# Antibody Fv substitutions at a polyketide cyclase interface

The target was a Levilactobacillus protein annotated as polyketide cyclase / dehydrase and lipid transport, possibly a single domain of it.

Target sequence: MHQLLLTPERLSQWNPGIGTLTVRPNGWVITRSAPALNRYEILTVTATTRQVVYHSTEGRLTYLLRFDLTPQGGQTRVTEDLMLTRPVGRTLPLTLLAVNAKPAFQANLQRLAALLTKTVQ

Starting Fv, numbered sequentially along each chain: VH: DVQLQESGPSLVKPSQTLSLTCSVTGDSFEVVFWSWIRKFPGNRLEYMGFVRSGGGTVYNPSLKSRISITRDTSKNQYYLDLNSVTTEDTATYYCANLATGYWGQGTLVTVSA VL: DIVLTQSPATLSVTPGNSVSLSCRASQSVEKELHWYQQKSHESPRLLIKYTDQLGSGIPSRFSGSGSGTDFTLSINSVETEDFGMYFCQQLESPHATFGGGTKLEIK

Structure prediction before any mutation:
Amino acid sequence: MHQLLLTPERLSQWNPGIGTLTVRPNGWVITRSAPALNRYEILTVTATTRQVVYHSTEGRLTYLLRFDLTPQGGQTRVTEDLMLTRPVGRTLPLTLLAVNAKPAFQANLQRLAALLTKTVQ
Amino acid sequence: DVQLQESGPSLVKPSQTLSLTCSVTGDSFEVVFWSWIRKFPGNRLEYMGFVRSGGGTVYNPSLKSRISITRDTSKNQYYLDLNSVTTEDTATYYCANLATGYWGQGTLVTVSA
Amino acid sequence: DIVLTQSPATLSVTPGNSVSLSCRASQSVEKELHWYQQKSHESPRLLIKYTDQLGSGIPSRFSGSGSGTDFTLSINSVETEDFGMYFCQQLESPHATFGGGTKLEIK
């Protein structure tokens, strides 16, 4: 649901690798235990009524994660698009990072879907 | 392009509540974080606090007993209430999004008998 | 609170010369140190974010450096439009704080 995505404080409920999540005036700071692609990152969120976008910066992997929300007969279809961006001062190829990142984000989307079913109940 | 505009009274009497509005116009994206900052005479900046999506707030500890920051997303507006003001609350008040670095024009509020 | 101490309080410079402004934090803010410029009768303008990243539309004569507790804003070849107030700001904690400012003025 749109509200769940707008409250990153609940990320640990569907992102099991999060060590800490702290609120800052410019967003949320996330740390993770090794192994992790981003052991440190800053997350900011923008949204419309049908879309939520996570902007991740200051980590090894910088990305935009867009959730499109489409009503379907009393349910909500959630479509997730991951867009990797070029890290400032980094030389690792984005295609190599994408191979490692996509399965992790897909697994988290599945956990999000399970959480939404539980919340609606 | 996002525009921020502070509005409210320019003069408030001591012991009253200072109430300001931040109006957001431009892009259709919902802004998740809103901060209020003030600049005192003498150019000292003080961070007052923020409100985020979902209504959660964090306030400057020195203001925590007097401050309230709220939102009305249907109007795309954000509010500052500062209770029990004194002449020491005379300042230029800004709303800002510190993730993007966008600040409003600021509004001078004078607290005077 | 994390205290940011800026020095000097006032810096007089002849246009064309270069200057450095200091910001010292009372505890580590890692790289969550940001710099703003504020000219008379204007709103603060973001110059440098995350210690050393240039803000949008900011001339390359501005640069930032440092980490942890000691930070520097450098202006290479100061121009007349650069005179005004400069503030550092930390965002490492949920309660942001600002430095006291450095006034850059014509010598």

No laboratory measurements were made, and every structure and effect described here came from computational prediction.

## Contacts around the target's Pro25 loop and Ala47 strand

Design 1 combined heavy S28I with light Y50W, L91V and P94L, and predicted binding was weaker than for the starting Fv, the first reference. In that reference, light Tyr50 hydrogen-bonded to target Asn26 and lay against Ile42 and Glu58, while light Leu91 covered target Pro25 and Asn26. Tryptophan lacks the tyrosine hydroxyl and valine has less reach than leucine, but without a reliable modelled complex neither could be blamed.

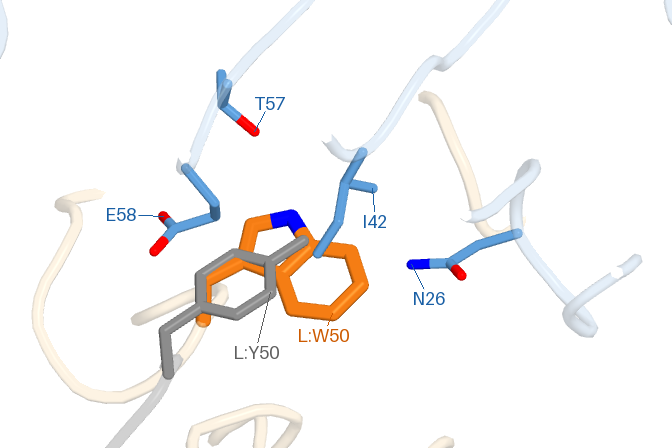
Light Y50W beside target Asn26, Ile42 and Glu58, with the old side chain gray, the new one orange and the target's residues blue. Each close-up shows one of several predicted models, with close polar atoms joined by dashes; the text goes by what most predictions agree on, which may be fewer bonds.

Design 2, with heavy F29L, F50L and L98V and light S93N, was expected to be a much weaker binder. Heavy Phe29 had rested on target residues 46–48, and heavy Phe50 and Leu98 had both met target Pro25. Shrinking these side chains together may have left too little nonpolar contact, although the new binding geometry was uncertain.

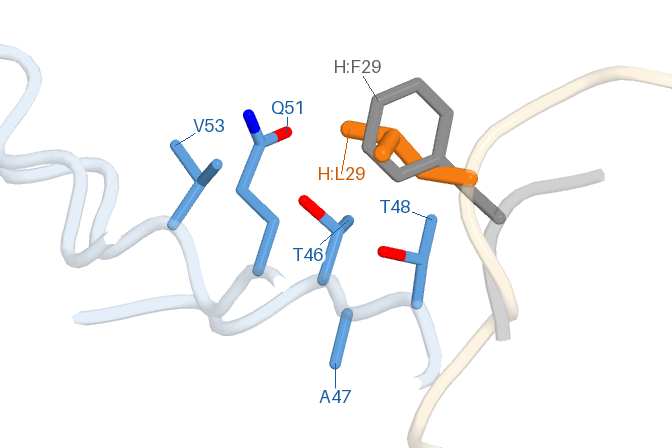
Heavy F29L near target Thr46, Ala47, Thr48 and Val53.

Heavy S28A and R52G with light Y50F and A96L gave design 3 weaker predicted binding. Glycine could not replace the salt bridge from heavy Arg52 to target Glu9, and phenylalanine lacked the hydroxyl of light Tyr50, the likely partner of target Asn26. Either loss could have mattered, but this complex too could not be placed reliably, and the starting Fv remained the reference.

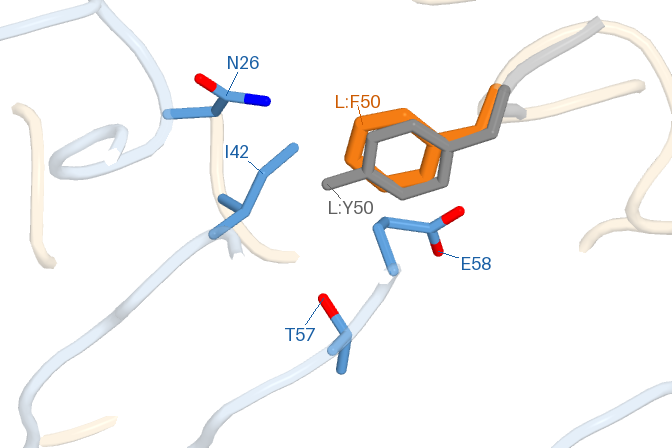
Light Y50F, laid onto the earlier design's pose, near target Asn26, Ile42 and Glu58.

## The CDR-H1 and CDR-L1 loops

Design 4 carried heavy E30L with light K31M and E32M, and it was expected to be a stronger binder. Heavy Leu30 kept the main-chain hydrogen bond to target Ala47 and extended its packing to Thr48. Light Met32 traded the glutamate's hydrogen bond to target Asn26 for packing on Arg24 and Ile42, while light Met31 made no consistent contact. Nonpolar side chains may have suited these surfaces better than charged ones, though their contributions were not separated. This design became the reference.

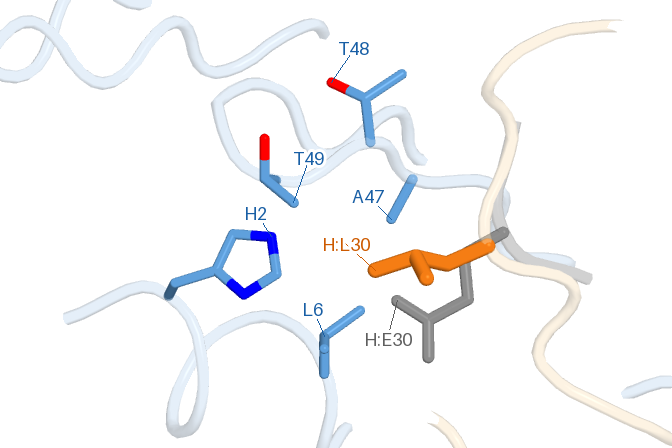
Heavy E30L beside target Ala47, Thr48 and Thr49.

Heavy V31P alone made predicted binding stronger in design 5. Neither valine nor proline touched the target consistently, so the effect was probably indirect: proline restricts the backbone and may have steadied CDR-H1. Elsewhere, heavy Ser53 reached target Leu6, and heavy Ala99 left target Thr44. The proline was carried into the new reference.

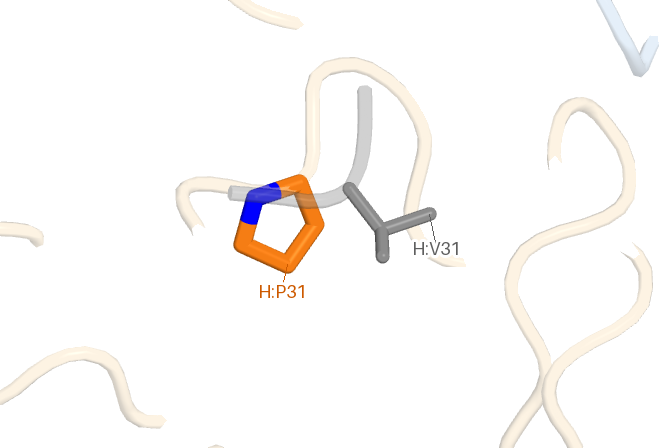
Heavy V31P, with no target residue close enough to be drawn.

## The CDR3 loops and neighbouring positions

In design 6, heavy L98K and light P94M led to much weaker predicted binding. Heavy Leu98 had packed against target Pro25 and Asn26, and light Pro94 against target Val23. Burying a lysine charge against that loop could be costly, but no dependable complex emerged to test the idea.

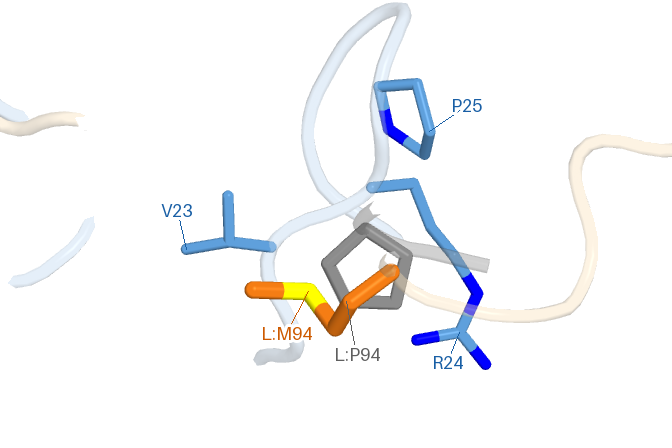
Light P94M near target Val23, Arg24 and Pro25.

Light E30D left predicted binding essentially unchanged in design 7. The substitution shortened the side chain while preserving its charge, and neither form engaged the target steadily. Design 5 remained the reference.

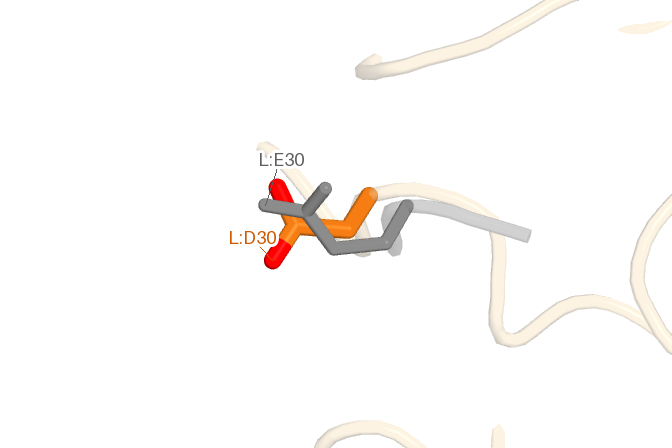
Light E30D, with no target residue near enough to appear.

Design 8 paired heavy L30V with light L91E and was expected to be a weaker binder. Heavy Val30 preserved the main-chain bond to target Ala47 and the surrounding packing. Light Glu91 added a backbone hydrogen bond with target Arg24, but it placed a carboxylate against Pro25 and Asn26, both of which lost contact with heavy Leu98. The cost of desolvating that charge may have outweighed the new bond.

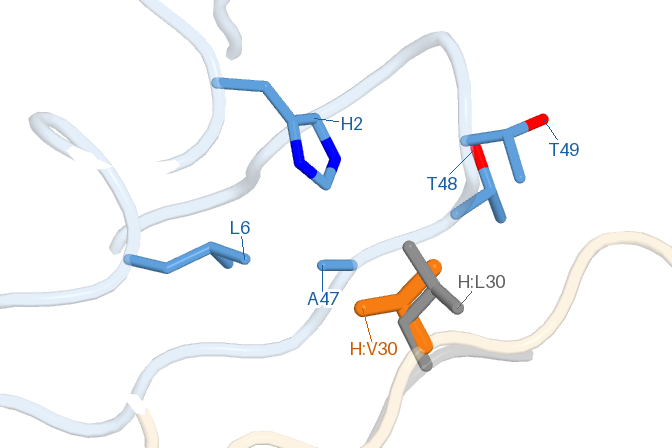
Heavy L30V near target His2, Ala47, Thr48 and Thr49.

With heavy V32W and light Q53N and P94L, design 9 showed much weaker predicted binding. Heavy Val32 had sat against target Trp28 and Val45, where a rigid indole may not have fitted. Light Gln53 had hydrogen-bonded to target Glu58, a contact that asparagine might not reproduce. Both explanations were tentative because the model did not settle on a trustworthy arrangement.

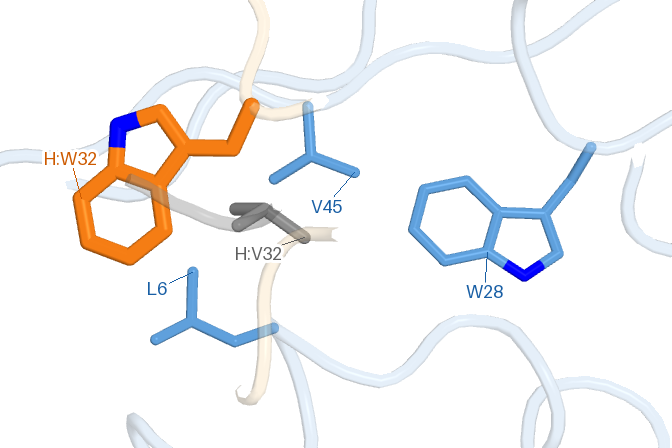
Heavy V32W near target Leu6, Trp28 and Val45.

Predicted binding was also weaker for design 10, which combined heavy F29L with light L91D and P94L. Heavy Leu29 packed on target residues 46–48 and Val53, whereas the reference phenylalanine only grazed Ala47, but heavy Leu30 lost its packing. Light Leu94 still met target Val23. Light Asp91 gained a backbone hydrogen bond with target Arg24 and lost contact with Asn26. As in design 8, an acid beside target Pro25 was a plausible liability, and design 5 stayed the reference.

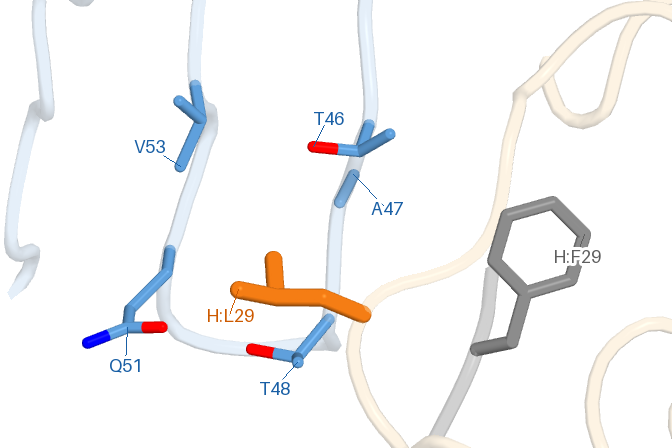
Heavy F29L, with the old binder laid onto the new pose, near target Thr46, Ala47, Thr48 and Val53.

## Light-chain contacts from target Val23 to Glu58

Design 11 introduced light Q53T and P94L and was expected to be a stronger binder. Light Thr53 retained the hydrogen bond to target Glu58, and light Leu94 spread from target Val23 onto Arg24, both of which heavy Phe50 no longer touched. Light Asp52 also came near target Glu58, a potentially repulsive pairing. Both substitutions entered the reference. This result suggested that the earlier designs containing light Leu94 had been weakened by their other substitutions.

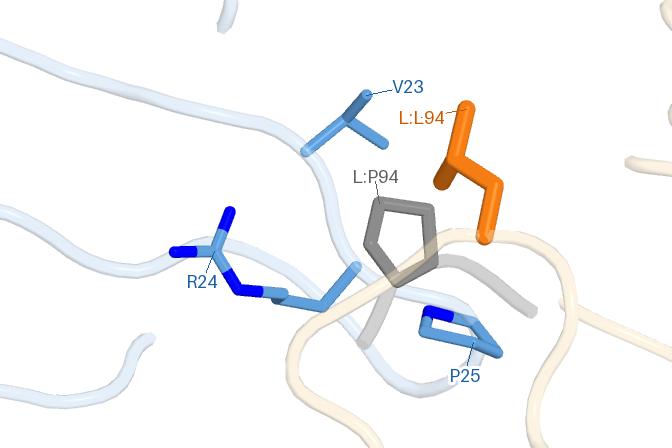
Light P94L beside target Val23, Arg24 and Pro25.

Heavy A99G and light M32G produced no appreciable change in predicted binding in design 12, and were not retained. Light Gly32 gave up the methionine's packing on target Arg24, Val29 and Ile42, and heavy Gly99 left target Thr44 and only brushed Asn26. Light Met31 picked up target Arg24 and Val29, and light Glu30 reached target Tyr40, which may have compensated.

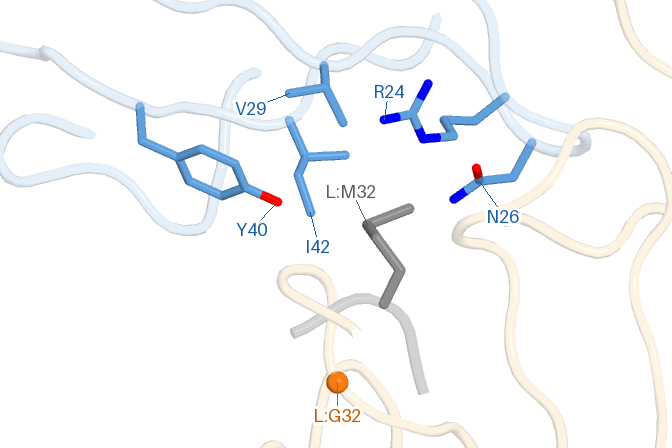
Light M32G near target Arg24, Val29 and Ile42.

## The heavy chain near target Leu6 and Ala47

Design 13, bearing heavy F29L, S53L and G56I, had weaker predicted binding than design 11, which remained the reference. Heavy Leu29 matched the phenylalanine's contacts, heavy Leu53 added packing on target Leu6, and heavy Ile56 stayed clear of the target. These contacts did not explain the decline, though replacing glycine with a branched residue might have strained CDR-H2.

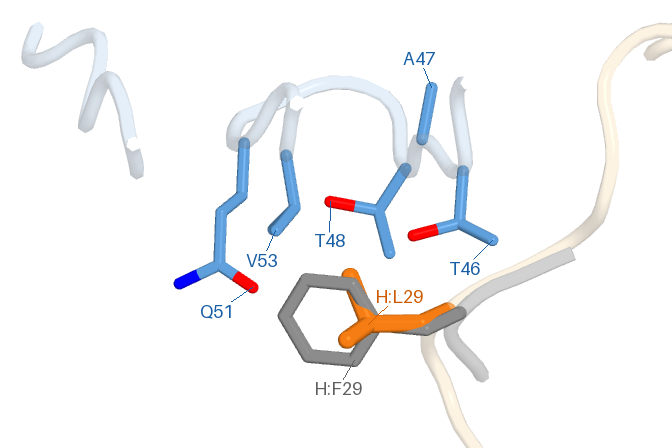
Heavy F29L near target Ala47, Thr48, Gln51 and Val53.

Heavy F29L, V32M and G54T with light D52S made design 14 a stronger predicted binder and the next reference. Heavy Met32 reached target Leu6 and Ala47 while keeping the valine's contact with Val45, and heavy Thr54 newly packed on Leu6. Light Ser52 removed the negative charge near target Glu58. Heavy Leu29 exchanged target Gln51 for Thr46. Fuller hydrophobic packing and reduced repulsion were both plausible causes, but neither was tested alone.

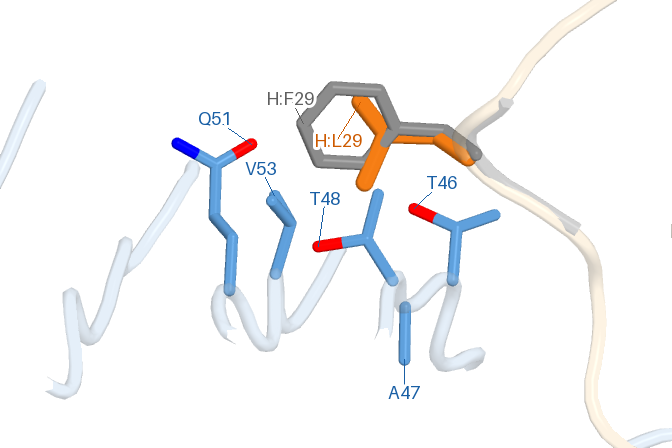
Heavy F29L beside target Thr46, Ala47, Thr48, Gln51 and Val53.

## Positions flanking target Pro25 and Ala47

Design 15 contained heavy L29F, F50V and A99V with light M31Q, and predicted binding was much weaker. Heavy Phe29 and Val99 preserved their predecessors' contacts, and light Gln31 added a hydrogen bond to target Tyr40. However, heavy Val50 scarcely reached target Pro25, heavy Leu98 left target Asn26, and heavy Arg52 lost its bond to the target Leu6 backbone. Aromatic rings pack well against proline, so losing heavy Phe50, as in design 2, was a likely contributor.

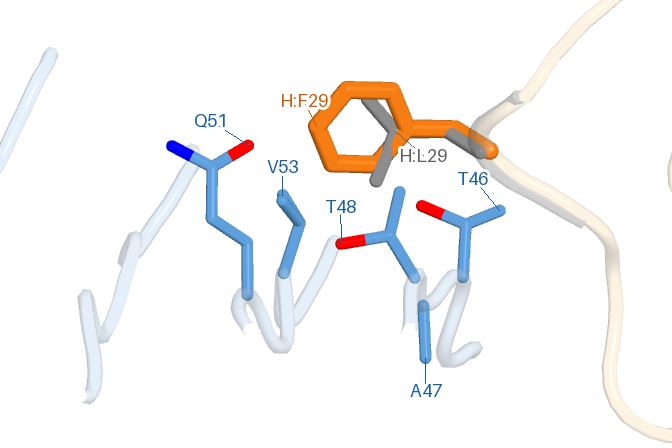
Heavy L29F near target Thr46, Ala47, Thr48 and Gln51.

Design 16, with heavy L30I and light L94N, was expected to be a much weaker binder than design 14. Heavy Ile30 kept the main-chain bond to target Ala47. Light Asn94 only skimmed target Val23 and Pro25, whereas leucine had packed on Val23 and Arg24. Light Ala96 also left target Pro25, and the bond from heavy Arg52 to target Leu6 disappeared. A polar amide probably suited the valine surface poorly, although the isoleucine could have contributed.

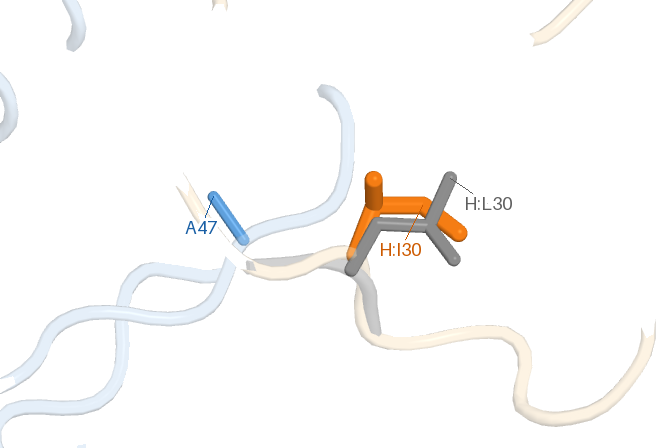
Heavy L30I beside target Ala47.

## Requirements of the interface

Design 14 was the best overall, with a confidently modelled interface and much stronger predicted binding than the starting Fv. It carried heavy F29L, E30L, V31P, V32M and G54T, and light K31M, E32M, D52S, Q53T and P94L.

Final sequence: VH: DVQLQESGPSLVKPSQTLSLTCSVTGDSLLPMFWSWIRKFPGNRLEYMGFVRSTGGTVYNPSLKSRISITRDTSKNQYYLDLNSVTTEDTATYYCANLATGYWGQGTLVTVSA VL: DIVLTQSPATLSVTPGNSVSLSCRASQSVEMMLHWYQQKSHESPRLLIKYTSTLGSGIPSRFSGSGSGTDFTLSINSVETEDFGMYFCQQLESLHATFGGGTKLEIK

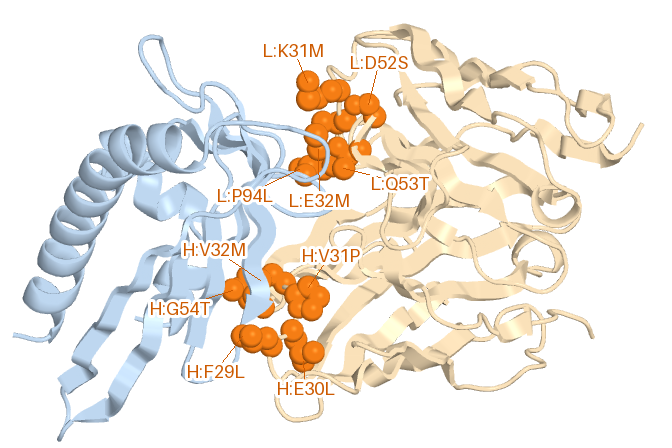
The whole final complex, with the target pale blue, the binder pale orange and side chains that differ from the start as orange spheres.

The predictions favored aromatic and aliphatic cover over target residues 23–28, supplied by heavy Phe33, Phe50 and Leu98 and light Leu91 and Leu94. Across target Leu6 and residues 45–48, they favored leucine at heavy 29, flexible methionine at heavy 32 and threonine at heavy 54, with heavy Leu30 bonding to the Ala47 backbone. Heavy Pro31 was the only substitution shown to help on its own. The best model also paired heavy Arg52 with target Glu9, light Glu92 with target Arg24, light Tyr50 with target Asn26, and light Thr53 with target Glu58.

The predictions argued against charges at heavy 98 or light 91, smaller side chains at heavy 50, tryptophan at heavy 32, asparagine at light 94, and possibly an acid near target Glu58. Each of these appeared alongside other substitutions, so the evidence against any one was indirect.